# Mutating a minibinder against a YlbF family regulator

The target is a YlbF family regulator from the Terrabacteria group.

Target sequence: MNNKEKLLTDIKNDESVKRCHELERMIDENKEIKSLLNKKKHISKEMVAARHIGLTNTYNDYKRQYDEIDKEIAKYPFVNEYLELLDYLYNDLEIMTDYITSKINKELEN

Starting binder sequence: SRLKKLVEAFKKFYERFEKALKEEAAADLPPDDDGSAPAERLIDMVEELIKKMGLPDAVEDVMLDLLEILRAAL

Computed backbone of the complex, before any changes:
């Protein structure tokens, strides 16, 4: 069994990856939750933009809306579990991303 | 504790990913007259591997977005 097949098998059997897929399915089946997550994502982008250009009142208004959405999301503990698992996986994703970028850049130098 | 074990497992996925990519690149990056084929072929290999890995959708999307940025830079 080559390293590619070992990798795919390890990911398929990983309990945290399995749990993330289960949670994604549950979220995809609930339109109210998807709407809340989409609104949170949109507001987060608007908050970043408002902070960059110094629109303090706009930022504070979006921050209030963001906090209200978090209260609604808190009614679904499994959504917070999913977000925590993703945050945890993202901590190591940077290493993988850096490796891919470095390898591709090395090929471009030649 | 469970979170720490997850980090250790994900680091192991990265190490296996690196080895798998090295094996495919060694077998399948022939010299080419136009000079750009190795970089484009490497991006294609990475994309195919990412799509098969079965990572969470949000993680897969970020990695595929990175590859499209790199492809556009060619």
């Amino acid at each position: 069994m080559n390293n590619k097949e070992k990798l795919l098998t390890d990911i398929k059997n990983d309990e945290s990856v399995k749990r993330c897929h289960e949670l994604e399915r549950m979220i995809d089946e609930n339109k109210e939750i998807k709407s809340l997550l989409n609104k949170k994502k949109h507001i987060s982008k608007e908050m970043v933009a408002a902070r960059h250009i110094g629109l303090t009142n706009t930022y504070n208004d979006y921050k209030r809306q963001y906090d209200e959405i978090d209260k609604e999301i808190a009614k679904y503990p499994f959504v917070n579990e999913y977000l925590e698992l993703l945050d945890y996986l993202y901590n190591d994703l940077e290493i993988m991303t850096d490796y891919i970028t470095s390898k591709i850049n090395k090929e471009l130098e030649n | 504790s469970r979170l720490k074990k997850l980090v250790e497992a994900f680091k192991k996925f990265y190490e296996r990913f690196e080895k798998a990519l090295k094996e495919e690149a060694a077998a399948d990056l022939p010299p080419d007259d136009d000079g750009s084929a190795p970089a484009e072929r490497l991006i294609d290999m990475v994309e195919e591997l990412i799509k098969k890995m079965g990572l969470p959708d949000a993680v897969e999307d970020v990695m595929l977005d990175l590859l499209e940025i790199l492809r556009a830079a060619l």

All structures and binding outcomes described here are computed by a model, and none has been measured.

## The binder's helices

What does P38S do in binder helix 2?

Prediction: Binding is essentially unchanged. The model cannot place the binder reliably with either proline or serine here, so there are no contacts to compare. The starting sequence remains the best design so far.

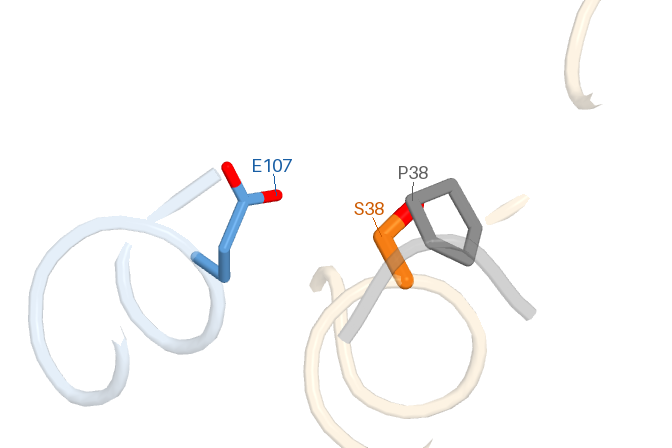
P38S with target E107, with the old side chain in gray, the new one in orange and target residues in blue. In every panel, a dashed line is a polar contact in that particular model; some don't hold up in repeat predictions, and the text doesn't count them.

What happens with F10Q+Y14F in helix 1?

Prediction: The pair is expected to boost binding. The binder now settles into a defined position, with its Q10 against target N91 and I95, and its F14 against target I95, M96 and Y99. Glutamine plausibly suits the partly polar spot and phenylalanine the greasier one, though neither mutation is tested alone. Both are carried forward.

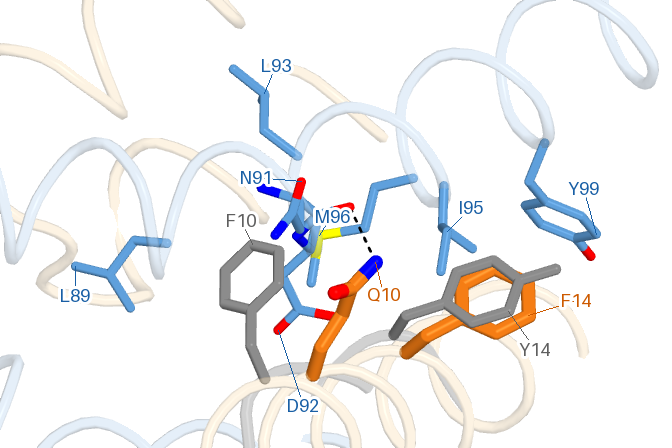
F10Q+Y14F with target N91, D92, I95, M96 and Y99.

How does D65K in helix 3 fare?

Prediction: It sharply diminishes modelled binding. Binder D65 has no stable contact with the target, yet with lysine there the complex loses its defined arrangement. The contacts do not explain this, although reversing a charge could disturb the binder itself. D65 stays.

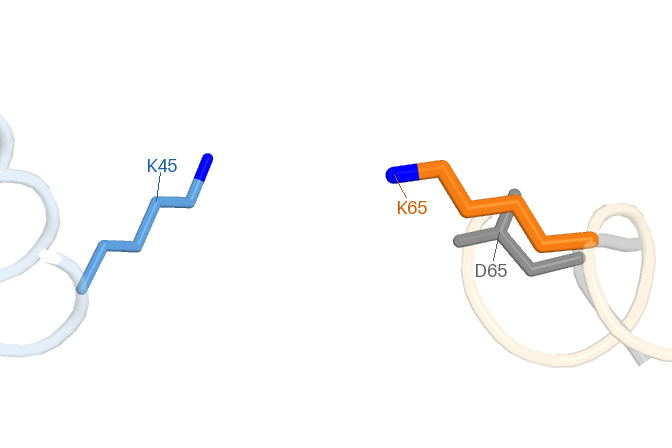
D65K with target K45.

What about K52E in helix 2?

Prediction: This mutant is predicted to boost binding. Binder K52 sits close to target K4, positive beside positive. E52 replaces that repulsion with a salt bridge and still rests against target L8, which probably explains the gain. The backbone of binder F13 also picks up a hydrogen bond to target D92. K52E joins the best design so far.

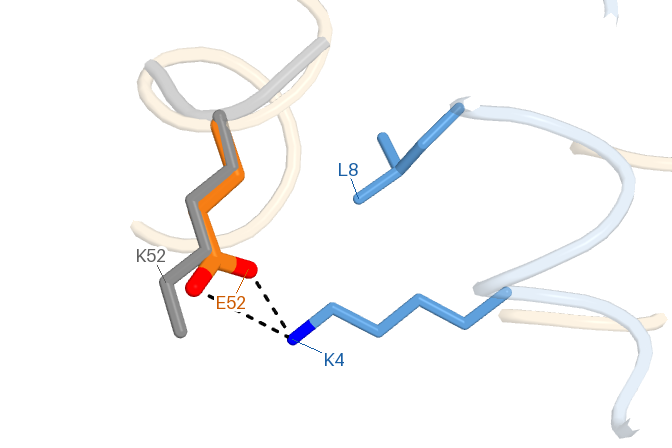
K52E with target K4 and L8.

## Helix 1 and the start of helix 3

What comes of K12R+F13K in helix 1?

Prediction: Computed binding is diminished. Binder K12 forms a salt bridge with target D14, whereas R12 simply lies against target D10. Binder K13 bridges to target D14 and D92, but gives up the phenylalanine's contacts with target D10, I11 and V17. Farther away, binder A39 and L42 lose touch with target L108 and I104. The lost packing may outweigh the new charge pairs, and neither mutation is kept.

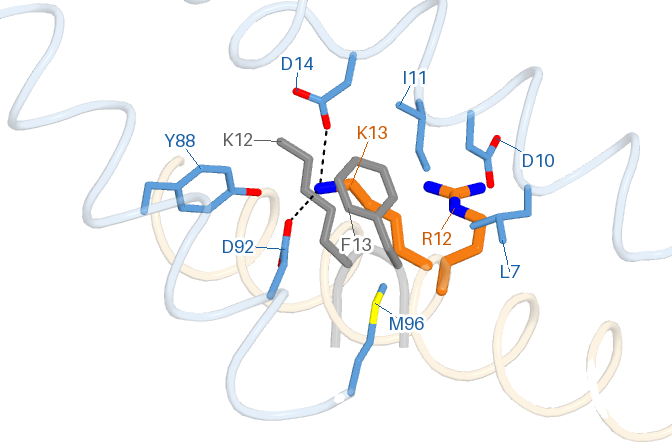
K12R+F13K with target D10, I11, D14 and D92.

How does the binder respond to A58P, near the start of helix 3?

Prediction: The mutation is expected to diminish binding greatly. Binder A58 touches target L86 and makes a backbone hydrogen bond to target E24, while the mutant has no dependable placement. Proline lacks an amide hydrogen and restricts the backbone, which may be incompatible with how this particular design docks. Alanine is retained.

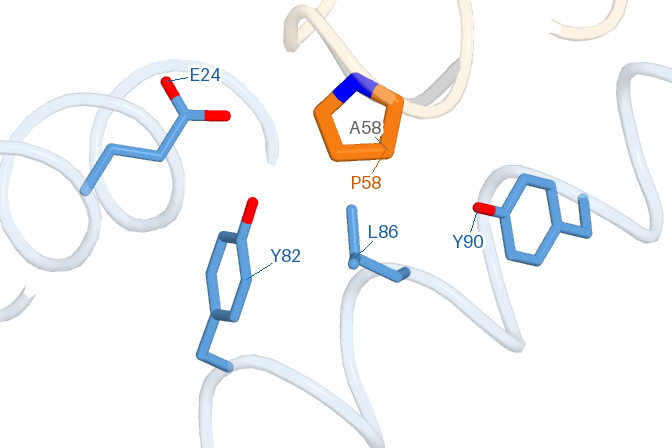
A58P with target E24, Y82, L86 and Y90.

What is the effect of E23F+L55Q, in helix 1 and the loop before helix 3?

Prediction: Modelled binding is heavily diminished. In the best design so far, binder E23 hydrogen-bonds to target N3 and binder L55 leans on target I11. Phenylalanine cannot make that side-chain bond, and glutamine is a poorer partner for isoleucine. Either could be why the model no longer settles on a complex. Both mutations are dropped.

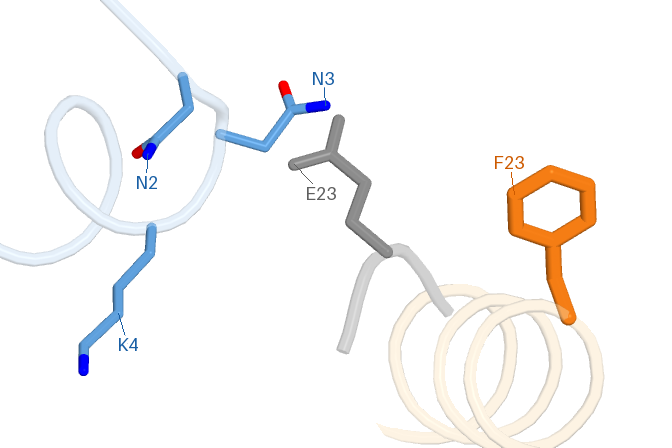
E23F with target N2, N3 and K4, the mutant superimposed on the earlier design's pose.

Where does F13R+V59H, in helices 1 and 3, lead?

Prediction: It gives a large boost to predicted binding. Binder R13 forms salt bridges with target D10, D14 and D92 while preserving the phenylalanine's contact with target I11. Arginine's long stem and broad charged tip seem to serve both the greasy and acidic parts of this site, whereas the earlier lysine reaches neither I11 nor D10.

Binder V59 touches target L89, Y90 and L93. H59 trades Y90 for L86 and adds a hydrogen bond to the L86 backbone, which valine's side chain cannot do. Elsewhere, binder Q10 gains a hydrogen bond to target N91, and binder K12 loses its bridge to target D14. The credit cannot be divided between the mutations, and both are carried forward.

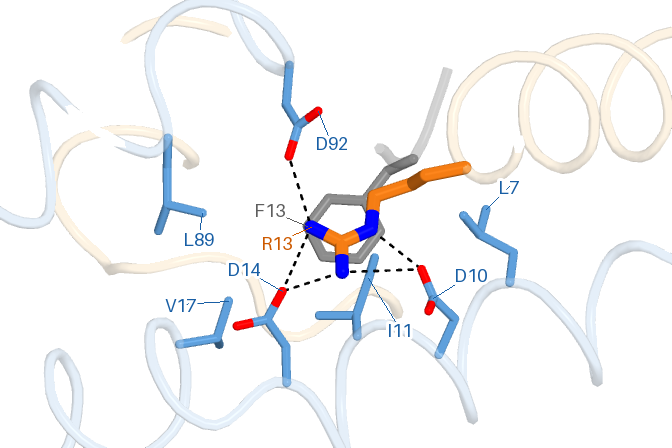
F13R with target D10, I11, D14, V17 and D92.

## The binder's loops and flanking helices

What does R16H+G35P do, in helix 1 and the loop after it?

Prediction: This pair is predicted to diminish binding. Binder H16 lies along target K6 and L7 as R16 does, but the salt bridge to target D10 becomes a hydrogen bond. Binder position 35 makes no lasting target contact as either residue. The lost charge pairing is a likely cause, though proline could also strain the loop. Neither is adopted.

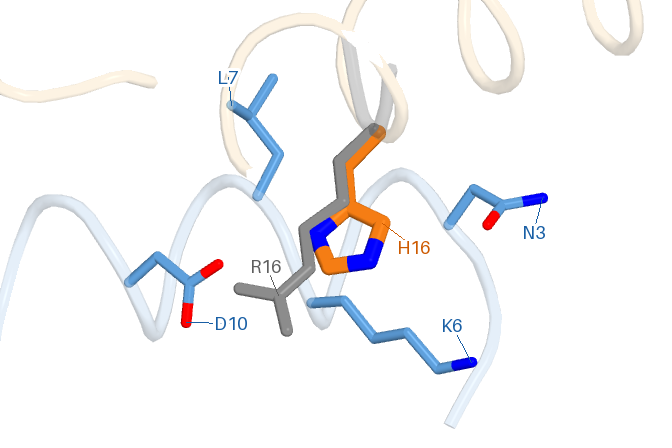
R16H with target N3, K6, L7 and D10.

How does L49D+L55Y, in helix 2 and the following loop, turn out?

Prediction: Expected binding is severely diminished, and the docking becomes uncertain. Binder L49 nestles against target K4 and L7, while binder L55 by now only grazes target I11 and H21. A short, charged aspartate may be a poor substitute beside L7 despite the nearby lysine, and tyrosine may crowd the loop. Both leucines stay.

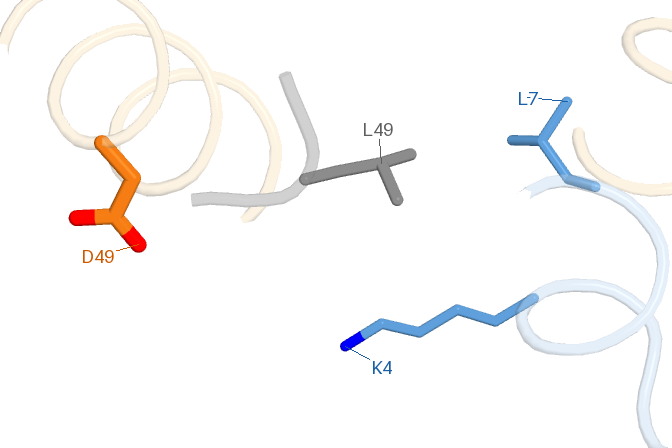
L49D with target K4 and L7, the mutant overlaid on the earlier design's pose.

What happens with R16H+M63L, in helices 1 and 3?

Prediction: The combination strongly diminishes computed binding and yields no trustworthy complex. It replaces both binder R16, which bridges to target D10, and binder M63, which meets target L93 and T97. The drop exceeds that of R16H+G35P, hinting that branched leucine fits less well than flexible methionine, but M63L is never tested alone. The mutant is set aside.

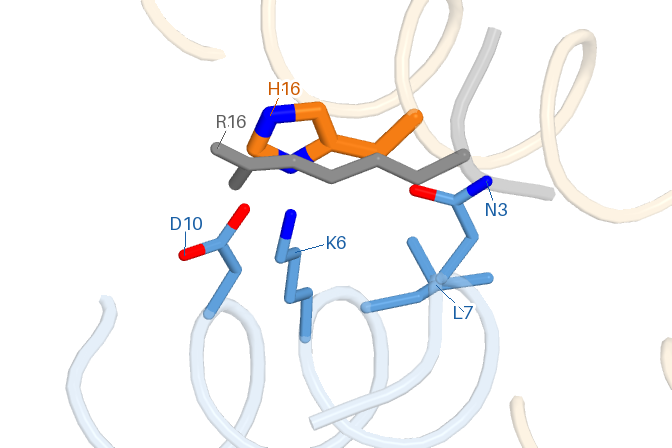
R16H shown with target N3, K6, L7 and D10.

What about G54E+A58P, where the loop runs into helix 3?

Prediction: Modelled binding holds about level. The backbone hydrogen bond from binder G54 to target H21 gives way to a glancing contact, and binder P58 leaves target L86. Binder F17 also loses target I100, but binder E48 and P56 gain contacts with target K4 and E24, perhaps in compensation.

The earlier damage from A58P therefore seems to depend on context. Here H59 is present, and A58 no longer has a hydrogen bond to target E24 to lose. The best design so far is unchanged.

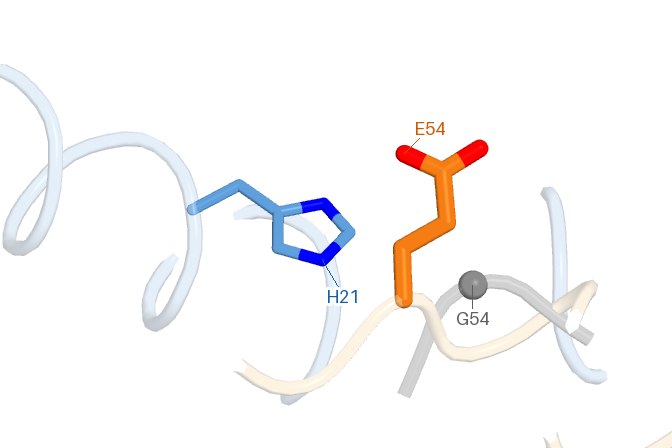
G54E with target H21, the old binder superimposed on the new pose.

And K19A+A58P, in helices 1 and 3?

Prediction: These mutations are expected to diminish binding. Binder K19 rests on target N3, which the shorter alanine hardly reaches. As in the previous mutant, binder positions 58, 17 and 54 lose their holds on target L86, I100 and H21, while binder P56 gains target E24. Those shared changes suggest that proline rearranges the loop. Trimming K19 may add a cost that a new hydrogen bond from binder R13 to target Y88 does not repay. Neither mutation is kept.

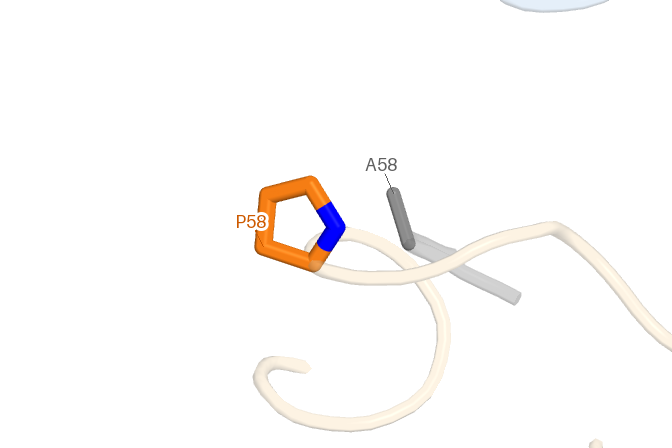
A58P, with the old binder overlaid on the new pose and no target residue near enough to draw.

## The face of helix 1 and the loop before helix 3

What comes of R13T+E23P in helix 1?

Prediction: Binding is greatly diminished in the model. Binder T13 only brushes target L7, D10 and M96, and the arginine's salt bridges are gone. Binder P23 loses the hydrogen bond to target N3 and may distort the helix. Binder Q10 also loses its bond to target N91, and binder A20 its contact with N3. Both mutations plausibly contribute, and both are discarded.

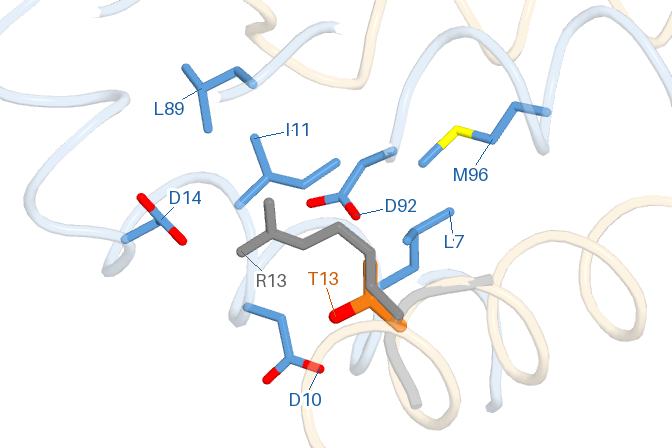
R13T with target L7, D10, D14, D92 and M96.

How does F14L+F17E in helix 1 fare?

Prediction: Computed binding stays much the same. Binder L14 touches target M96 and Y99 in place of I95 and Y99, while binder E17 abandons the phenylalanine's contacts with target L7, M96, Y99 and I100.

The binder also shifts. Its S1 hydrogen-bonds to target D92, its R2 bridges to target D10 and its L3 meets target I11. These may offset the losses, which include the bridge from binder R13 to target D14. The best design so far keeps both phenylalanines.

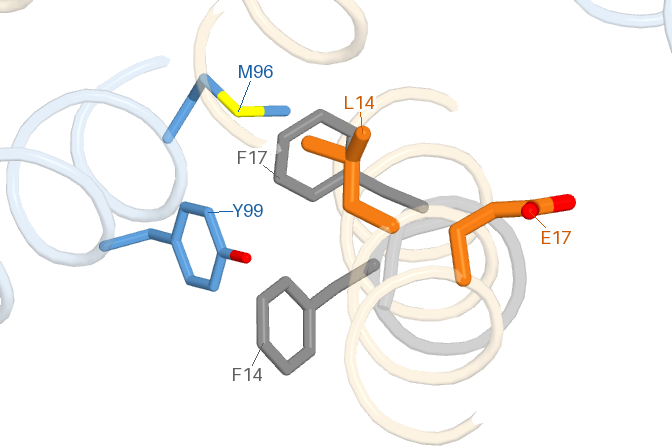
F14L+F17E with target M96 and Y99, the old binder placed on the new pose.

What is the effect of G54F+P56S in the loop before helix 3?

Prediction: The pair is predicted to diminish binding steeply, leaving the binder without a clear placement. Binder G54 hydrogen-bonds through its backbone to target H21, and binder P56 tucks against target V17, C20 and L86. Since G54E is tolerated alongside A58P, glycine itself appears dispensable. Phenylalanine's bulk or the loss of the proline ring seems a likelier cause. Neither mutation is carried forward.

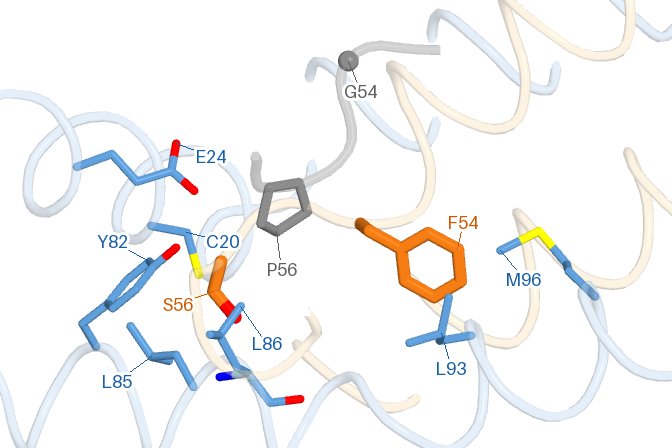
G54F+P56S with target C20, E24, Y82 and L86, the mutant superimposed on the earlier design's pose.

## The whole interface

The best design overall is F10Q+F13R+Y14F+K52E+V59H. It has a confidently modelled interface and is predicted to bind far better than the starting binder.

Final sequence: SRLKKLVEAQKKRFERFEKALKEEAAADLPPDDDGSAPAERLIDMVEELIKEMGLPDAHEDVMLDLLEILRAAL

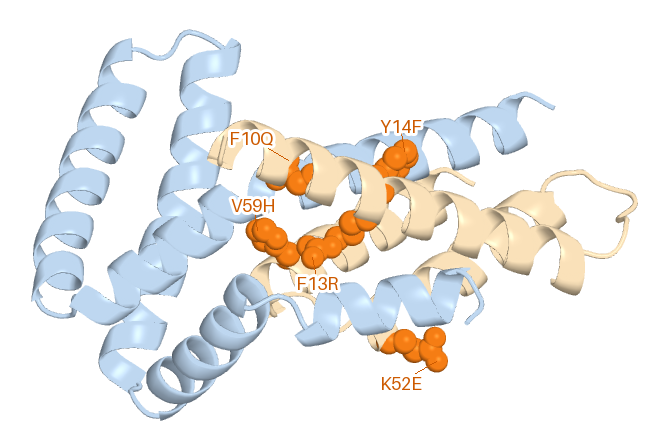
The final complex, with the target in pale blue, the binder in pale orange and the side chains that differ from the start as orange spheres.

The predictions favor a binder that complements the target's charges: arginine at binder position 13 for target D10, D14 and D92, arginine at 16 for target D10, and glutamate at 52 for target K4. Of these, only K52E is tested alone. They also favor hydrogen-bonding side chains, with binder Q10 at target N91, binder E23 at target N3 and binder H59 at the backbone of target L86.

Hydrophobic side chains carry much of the remaining modelled interface. Binder F14 and F17 cover the area around target Y99, although a shifted arrangement manages without them. Binder L49 and M53 meet target L7, binder P56 sits by target V17 and L86, and binder M63 lies against target L93.

The predictions disfavor a positive charge facing target K4, lysine at binder position 65, and mutants that shorten R13 or R16 or put polar residues at binder positions 49, 55 or 56, though most of that evidence comes from paired mutations. Proline at binder position 58 is at best tolerated, so alanine is the safer choice there.